# Editing a nanobody against ribosome-binding factor A

The target is bacterial ribosome-binding factor A: MFNRSEKVAEAIHELVSGLIVKGMKDPRIGFITITGVKVTDDIRQATIYYTVMGDDEARVSTARGLASATGFLRREIGKQLRLKFAPELHFKYDQSIEYGNRIDQLLKEIETEKGSDD

Our starting nanobody, numbered sequentially like the target, is: EVQLVESGGGLVQPGGSLTLSCAASGFTVSSYQMAWYRQAPGKKRELVAGIYSDGSTYYMDSVKGRFTISRDNAKNSVYLQMNSLRAEDTAVYYCATVLITRPGGFPHDVKLLWGQGTLVTVSS

The two are predicted to dock like this:
């Protein structure tokens, strides 16, 4: 059985994913994926990891939209999960997607150069 | 194991229509958000359209009203209906998704998966 903070984190993940898609009409938020949520043991802080499909401009625009939406999302989390205190929300871009893409790109460049003269 | 295969590209005149298909294997498309990207010669890949697991859609401004993304769960496939095609729509089109593995596996539980692409050429 998962502990309480892990159950809350999973609930936040599902709720925020739905709220961003259906509950918000902020054009600054691009095509976003919530990749994970970590909640502190006291359930006072939640870190919400995300990626955005698109370019750097979409990433910057999305970060601004999420920042302006934090109050709304925090209120909905407290309300819908029936929490006495809604956790503080911290949105963090998931760097793992960029790290994986960089390694894949380097491997592709090595394979492409295999046929060159040495 | 997991794979995306695009098809349906070809040569079409301006104002014409094409339907692109993306067949997925190794995972269920309805459980993930799915996207179409495109890459024109000398340009970066750009997001064209997306469909969330709940069926909600997203479009870049320049294709709104002309392109429609859809999903057929029985065929485990995603489609892009392209109407009123323009020369600037010429590109290699890719189907893509972000696969999320089990919770708690940061940072390497996320994978951006692409297909091989299908070429769309809009030319008179």
């Amino acid at each position: 059985m998962f502990n309480r903070s892990e159950k809350v984190a999973e609930a936040i993940h599902e709720l925020v994913s739905g709220l961003i898609v259906k509950g918000m009409k902020d054009p600054r938020i691009g095509f976003i994926t919530i990749t994970g949520v970590k909640v502190t043991d006291d359930i006072r802080q939640a870190t919400i990891y995300y990626t955005v499909m698109g370019d750097d401009e979409a990433r910057v625009s999305t970060a601004r939209g999420l920042a302006s939406a934090t109050g709304f999302l925090r209120r909905e989390i407290g309300k819908q999960l029936r929490l006495k205190f809604a956790p503080e929300l911290h949105f963090k871009y998931d760097q793992s997607i960029e790290y994986g893409n960089r390694i894949d790109q380097l491997l592709k460049e090595i394979e492409t150069e295999k046929g060159s003269d040495d | 194991e997991v794979q995306l295969v695009e098809s349906g590209g070809g040569l079409v005149q301006p104002g014409g229509s094409l339907t692109l298909s993306c067949a997925a294997s190794g995972f269920t498309v309805s459980s993930y958000q799915m996207a179409w990207y495109r890459q024109a010669p000398g340009k970066k890949r750009e997001l064209v359209a997306g469909i969330y697991s709940d069926g909600s859609t997203y479009y870049m401004d320049s294709v709104k009203g002309r392109f429609t993304i859809s999903r057929d769960n029985a065929k485990n496939s995603v489609y892009l209906q392209m109407n009123s095609l323009r020369a600037e729509d010429t590109a290699v089109y890719y189907c893509a998704t972000v696969l999320i593995t089990r919770p708690g596996g940061f940072p390497h539980d996320v994978k951006l998966l692409w297909g091989q692409g299908t070429l769309v050429t809009v030319s008179s």

All structures and binding effects here are computed, with no binder made or measured.

## Round 1: Asp54 to Gly, Phe106 to Tyr

We change binder Asp54 to Gly and Phe106 to Tyr, and predicted affinity holds steady. In CDR2, glycine gives up a salt bridge to target Lys22. In CDR3, tyrosine keeps phenylalanine's contact with target Lys38 but leaves Gly36 and Tyr49. These losses seem affordable, but nothing is gained, so the starting design remains the current lead.

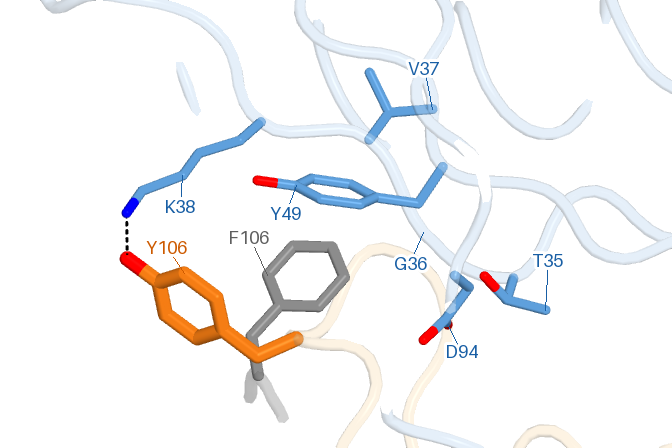
Phe106 to Tyr near target Gly36, Lys38 and Tyr49, with the old side chain gray, the new one orange and target residues blue. In every panel, a dashed line is a polar contact in that particular model; the text follows the consensus of the predictions, so the two can differ.

## Round 2: Gln33 to Leu, Asp54 to Gly

Pairing Gln33 to Leu with Asp54 to Gly is predicted to be damaging. The CDR1 glutamine hydrogen-bonds to target Thr33 and the backbone of Ile32. Leucine rests against target Phe31 and Met53, but its side chain cannot make those bonds. The salt bridge goes too, but round 1 tolerates that, so suspicion falls on leucine.

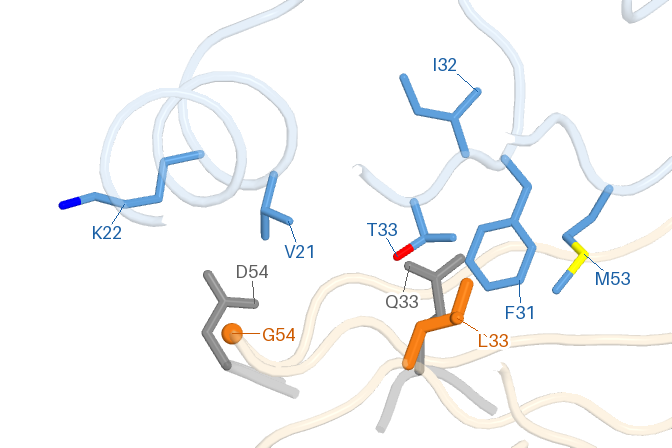
Gln33 to Leu and Asp54 to Gly, with target Lys22, Phe31, Ile32 and Thr33.

## Round 3: Tyr58 to His, Leu112 to Tyr

With Tyr58 to His and Leu112 to Tyr, predicted affinity hardly moves. Histidine loosens CDR2's hold on target Gly30 and Phe31. The new CDR3 tyrosine keeps leucine's contact with target Ile97, reaches Met53, and hydrogen-bonds to Thr51 and the Val52 backbone. Gains and losses may cancel, and we keep neither edit.

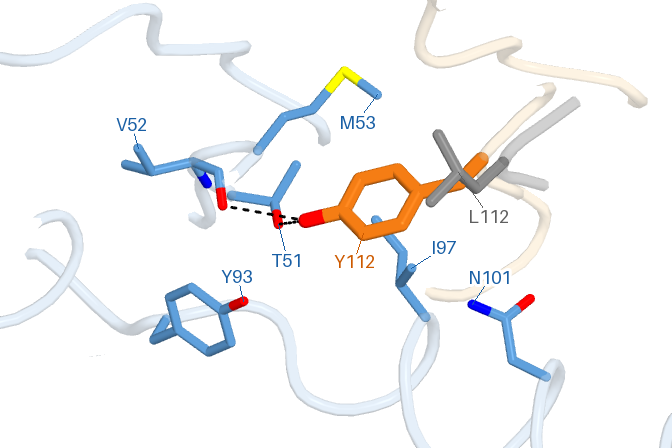
Leu112 to Tyr beside target Thr51, Val52, Met53 and Ile97.

## Round 4: Tyr58 to Ile, Val98 to Met

Next come Tyr58 to Ile and Val98 to Met, and predicted affinity falls. In the current lead, the tyrosine lies over target Gly30 and Phe31, while the CDR3 valine meets target Met53. The variant cannot be placed reliably on the target, so contacts cannot tell us which edit is responsible.

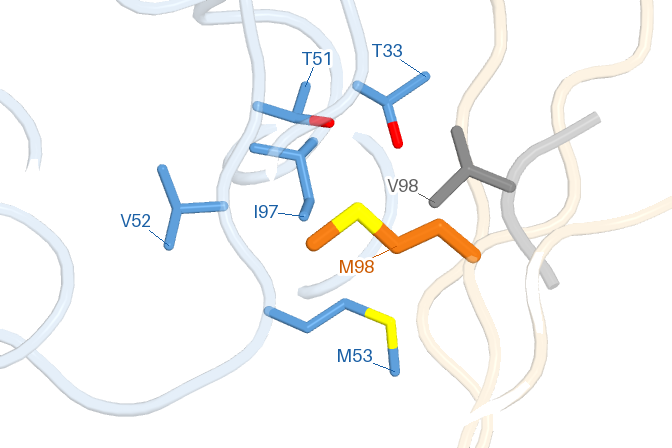
Val98 to Met, with target Thr51, Met53 and Ile97.

## Round 5: Gly50 to Phe, Val98 to Ala

A binder carrying Gly50 to Phe and Val98 to Ala is predicted to bind far worse. Its bound structure is uncertain, so we reason from the old one. The CDR2 glycine grazes target Phe31, where a ring might not fit, and alanine offers target Met53 less surface than valine does.

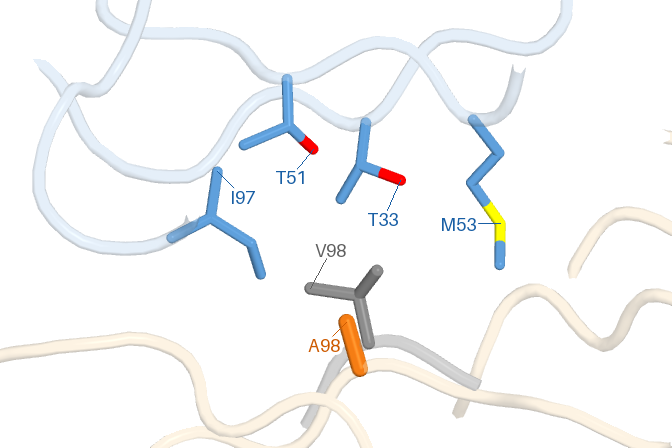
Val98 to Ala, overlaid on the current lead's pose near target Thr51 and Met53.

## Round 6: Pro103 to Ala, Phe106 to Thr

Pro103 to Ala and Phe106 to Thr are predicted to be tolerated, without benefit. Binder position 103 has no lasting contact either way. Threonine loses the ring's contacts with target Gly36, Lys38 and Tyr49, which suggests that this part of CDR3 contributes little.

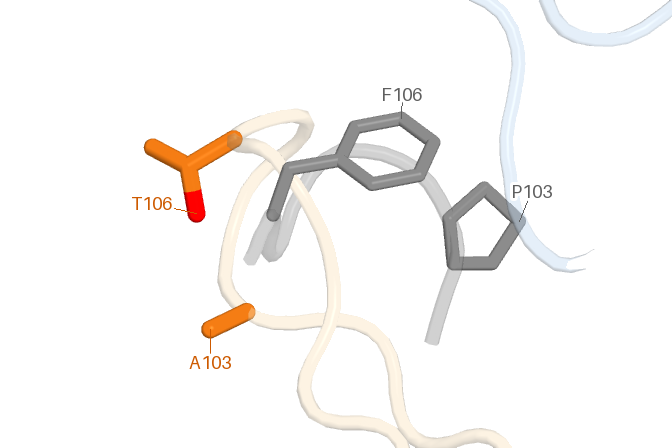
Pro103 to Ala and Phe106 to Thr, with the old binder overlaid on the new pose and no target residue near enough to draw.

## Round 7: Ala96 to Arg, Ile100 to Leu

Changing Ala96 to Arg and Ile100 to Leu leaves predicted affinity about level. Arginine reaches target Met53, which alanine does not, and leucine firms up a glancing contact with target Thr35. But the binder shifts and its Val98 leaves target Met53, so CDR3 may simply be trading contacts.

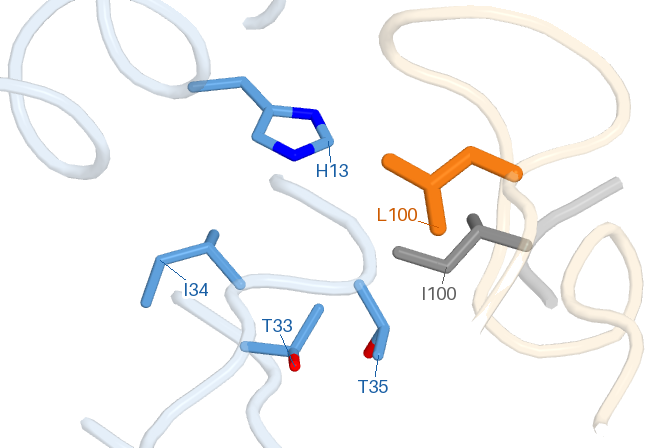
Ile100 to Leu beside target Thr33, Ile34 and Thr35.

## Round 8: Tyr52 to Ile, Asp54 to Tyr

When we change Tyr52 to Ile and Asp54 to Tyr, predicted affinity falls sharply. Binder Tyr52 sits against target Val21 and Phe31 and hydrogen-bonds to the Ile32 backbone. Isoleucine has neither ring nor hydroxyl, and the second edit puts bulk where a charge faces target Lys22. Either could matter, but no dependable structure emerges to settle it.

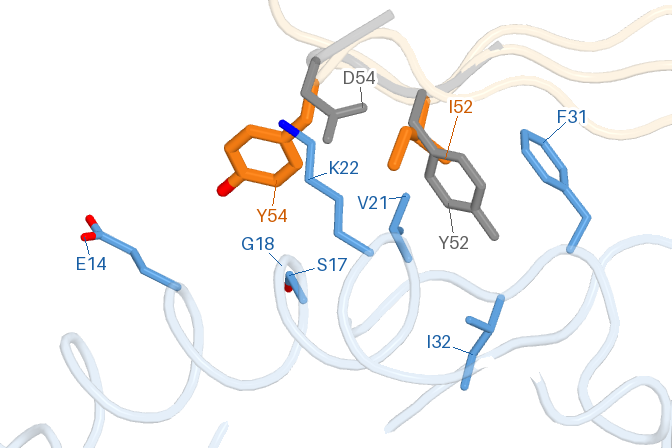
Tyr52 to Ile and Asp54 to Tyr, overlaid on the current lead's pose near target Val21, Lys22, Phe31 and Ile32.

## Round 9: Ala35 to Leu

On its own, Ala35 to Leu is predicted to be neutral. The larger CDR1 side chain keeps target Met53 and adds Phe31. Meanwhile, binder framework residues Tyr37 and Leu47 lose target Met53 and Phe31, respectively, so leucine appears to take over its neighbours' work.

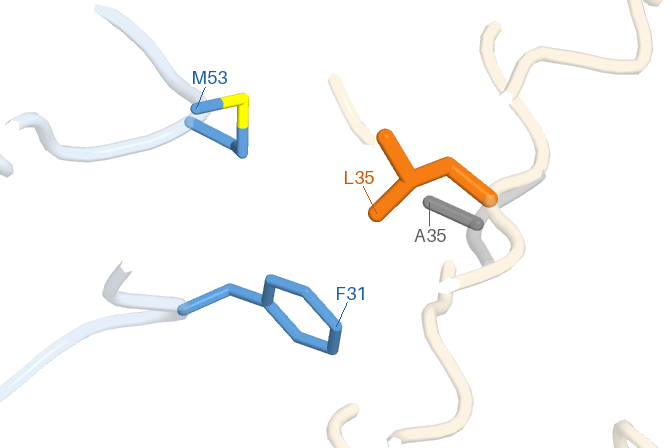
Ala35 to Leu, with target Phe31 and Met53.

## Round 10: Pro103 to Asp

Pro103 to Asp makes little difference to predicted affinity. Neither residue holds a contact with the target, so the new charge presumably finds no partner. The starting design is still the current lead.

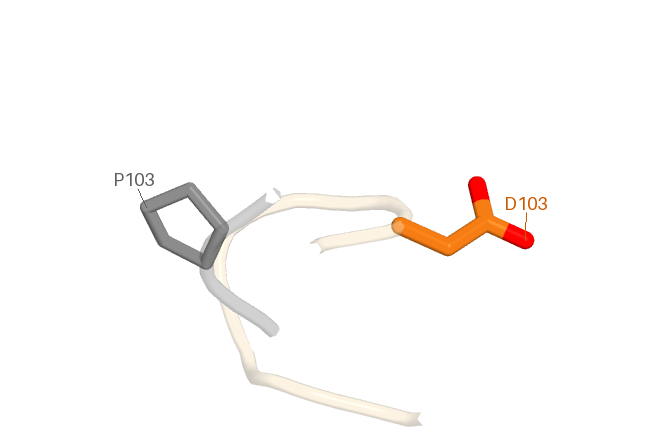
Pro103 to Asp, with the old binder overlaid on the new pose and no target residue within drawing range.

## Round 11: Gln33 to Phe, Ile51 to Met

Together, Gln33 to Phe and Ile51 to Met are predicted to be very damaging, and no trustworthy complex results. Phenylalanine cannot supply glutamine's hydrogen bonds to target Ile32 and Thr33, which echoes round 2. Binder Ile51 only brushes target Phe31, though replacing it could also disturb CDR2.

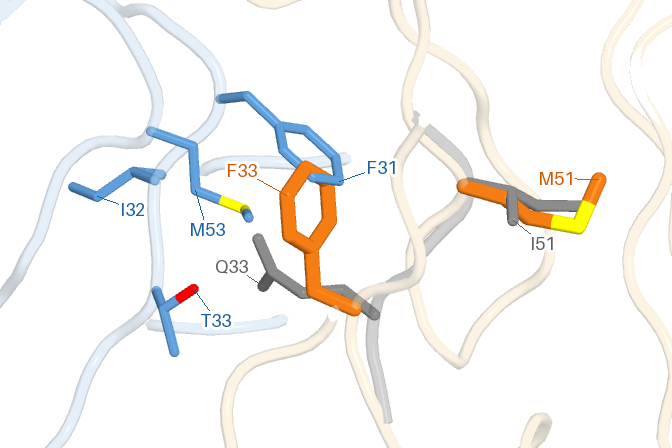
Gln33 to Phe and Ile51 to Met, overlaid on the current lead's pose near target Phe31, Ile32 and Thr33.

## Round 12: Ser56 to Thr

Now we change Ser56 to Thr, and predicted affinity rises. This CDR2 serine only skims target Val21, whereas threonine settles against it. The added methyl group plausibly suits that hydrophobic neighbour. Elsewhere, binder Val98 picks up target Thr51. This variant becomes the current lead.

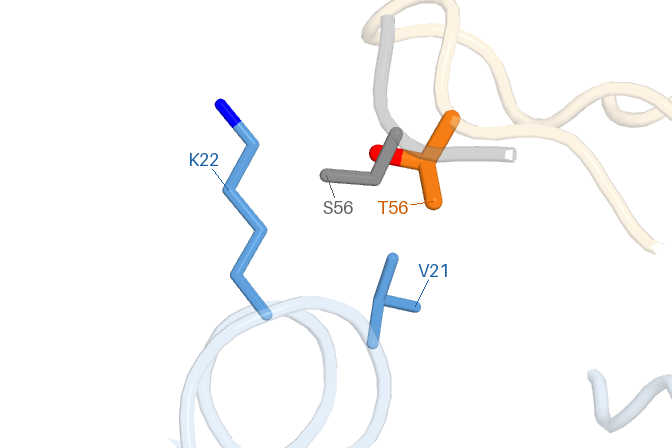
Ser56 to Thr beside target Val21 and Lys22.

## Round 13: Tyr52 to Val, Leu112 to Tyr

With Tyr52 to Val and Leu112 to Tyr, the design is predicted to bind worse. Valine keeps target Val21 but loses Phe31 and the Ile32 backbone bond. The binder shifts, and its Gln33 lets go of target Thr33. Binder Tyr112 adds the same hydrogen bonds as in round 3, where it is tolerated, so losing Tyr52 is the likelier cause.

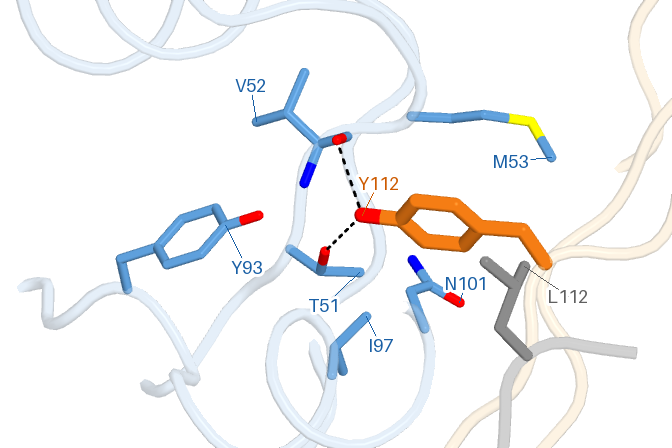
Leu112 to Tyr among target Thr51, Val52, Met53, Ile97 and Asn101.

## Round 14: Asp109 to Arg, Leu112 to Met

The CDR3 pair Asp109 to Arg and Leu112 to Met is predicted to be advantageous. Arginine just reaches target Ser96, where aspartate has no stable contact. Methionine retains target Ile97 and Asn101, adds Met53, and gains a backbone hydrogen bond with Asn101. Its flexible chain may help span this surface, but we cannot separate the edits. Both join Thr56 in the current lead.

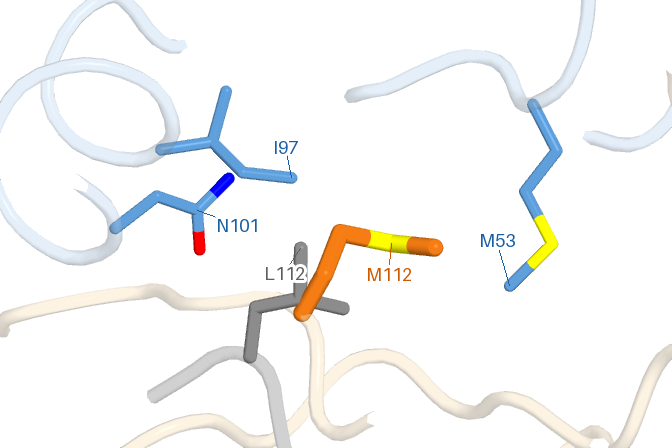
Leu112 to Met, with target Met53, Ile97 and Asn101.

## Round 15: Gln33 to Tyr, Asp54 to Trp

We try Gln33 to Tyr with Asp54 to Trp, and predicted affinity falls steeply. Large rings replace the amide bonded to target Ile32 and Thr33 and the acid paired with target Lys22. Crowding and lost polar contacts are plausible causes, although the variant's placement is too uncertain to show them.

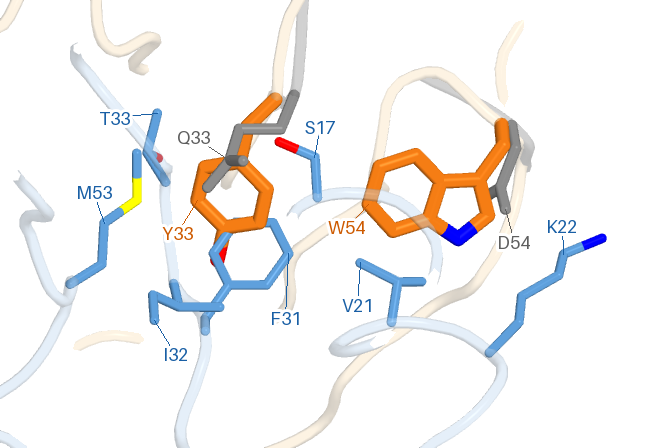
Gln33 to Tyr and Asp54 to Trp, overlaid on the current lead's pose near target Lys22, Phe31, Ile32 and Thr33.

## Round 16: Gln33 to Asn, Lys111 to Phe

After Gln33 to Asn and Lys111 to Phe, the nanobody is predicted to bind far better. The shorter amide no longer presses against target Thr33, yet keeps both hydrogen bonds and the Phe31 contact. In CDR3, phenylalanine gives up lysine's salt bridge to target Asp104 and stays against Gly100.

A helical glycine leaves a shallow surface that may suit a ring, and asparagine has less flexibility to lose on binding. Still, the contacts alone do not explain so large a gain, and neither edit is tried alone. We carry both forward.

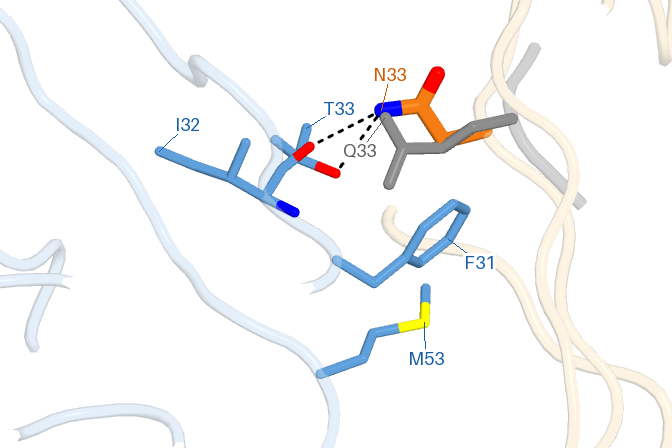
Gln33 to Asn beside target Phe31, Ile32 and Thr33.

## Round 17: Val98 to Tyr

Val98 to Tyr leaves predicted affinity essentially unchanged. Tyrosine keeps target Thr51 and Met53 and extends to Ile97, so there appears to be room here. Binder His108 gains contacts, including a hydrogen bond to target Thr35, while binder Phe106 loses target Gly36 and Val37. These changes may balance, and the current lead keeps valine.

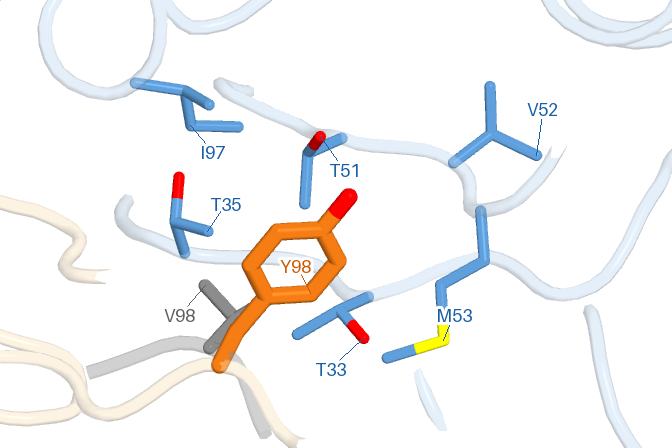
Val98 to Tyr, with target Thr51, Met53 and Ile97.

## Round 18: Leu113 to His

Leu113 to His is predicted to be tolerated but no better. The CDR3 leucine makes only faint contact with target Asp104, and histidine makes none that persists, so little seems to be at stake. Leucine stays.

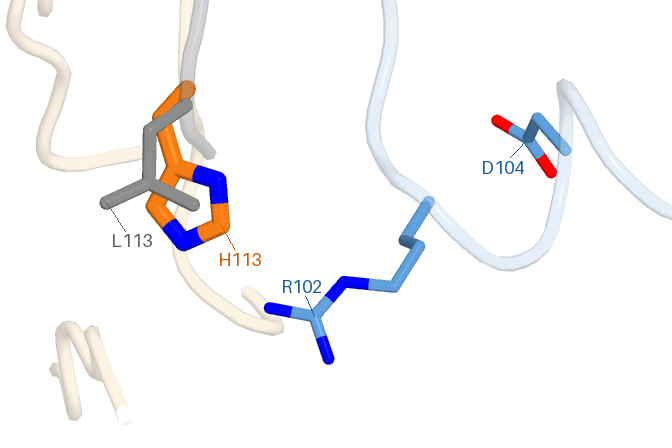
Leu113 to His near target Arg102 and Asp104.

## What this target wants

Our best design comes from round 16 and is predicted to bind far better than the start, with a confidently modelled interface. It carries Gln33 to Asn, Ser56 to Thr, Asp109 to Arg, Lys111 to Phe and Leu112 to Met.

Here is its sequence: EVQLVESGGGLVQPGGSLTLSCAASGFTVSSYNMAWYRQAPGKKRELVAGIYSDGTTYYMDSVKGRFTISRDNAKNSVYLQMNSLRAEDTAVYYCATVLITRPGGFPHRVFMLWGQGTLVTVSS

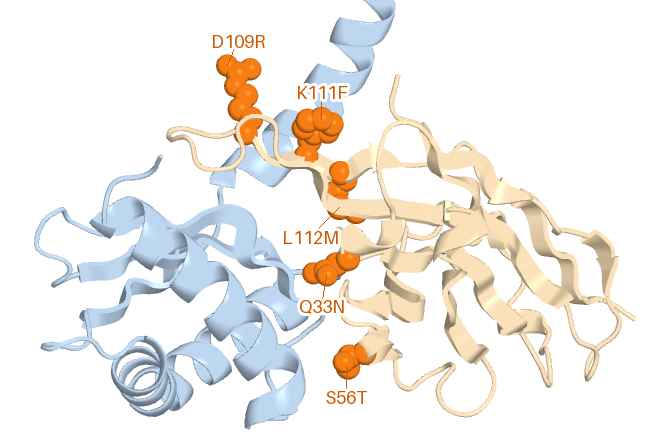
The whole final complex, with the target pale blue, the binder pale orange and side chains that differ from the start as orange spheres.

The predictions favor a binder that combines hydrogen bonds to the target's Ile32 and Thr33 strand with hydrophobic cover for its Val21, Phe31 and Met53. On the binder, that means an amide at 33, tyrosine at 52, threonine at 56 and probably a ring at 58. Binder Ala35, Tyr37, Leu47 and Val98 surround target Met53.

Along the target helix that includes Ile97 and Gly100, the favored binder residues are Arg109, Phe111 and Met112, though each arrives as half of a pair of edits. Binder positions 103, 106 and 113 look permissive, and the salt bridge from Asp54 appears dispensable.

The predictions argue against leucine or aromatic rings at binder position 33 and against branched aliphatic residues at 52. Large rings at 50 or 54 also look risky, as does Ile58 combined with Met98. All of these warnings rest on paired edits, and they are best supported at 33 and 52, where the pattern repeats.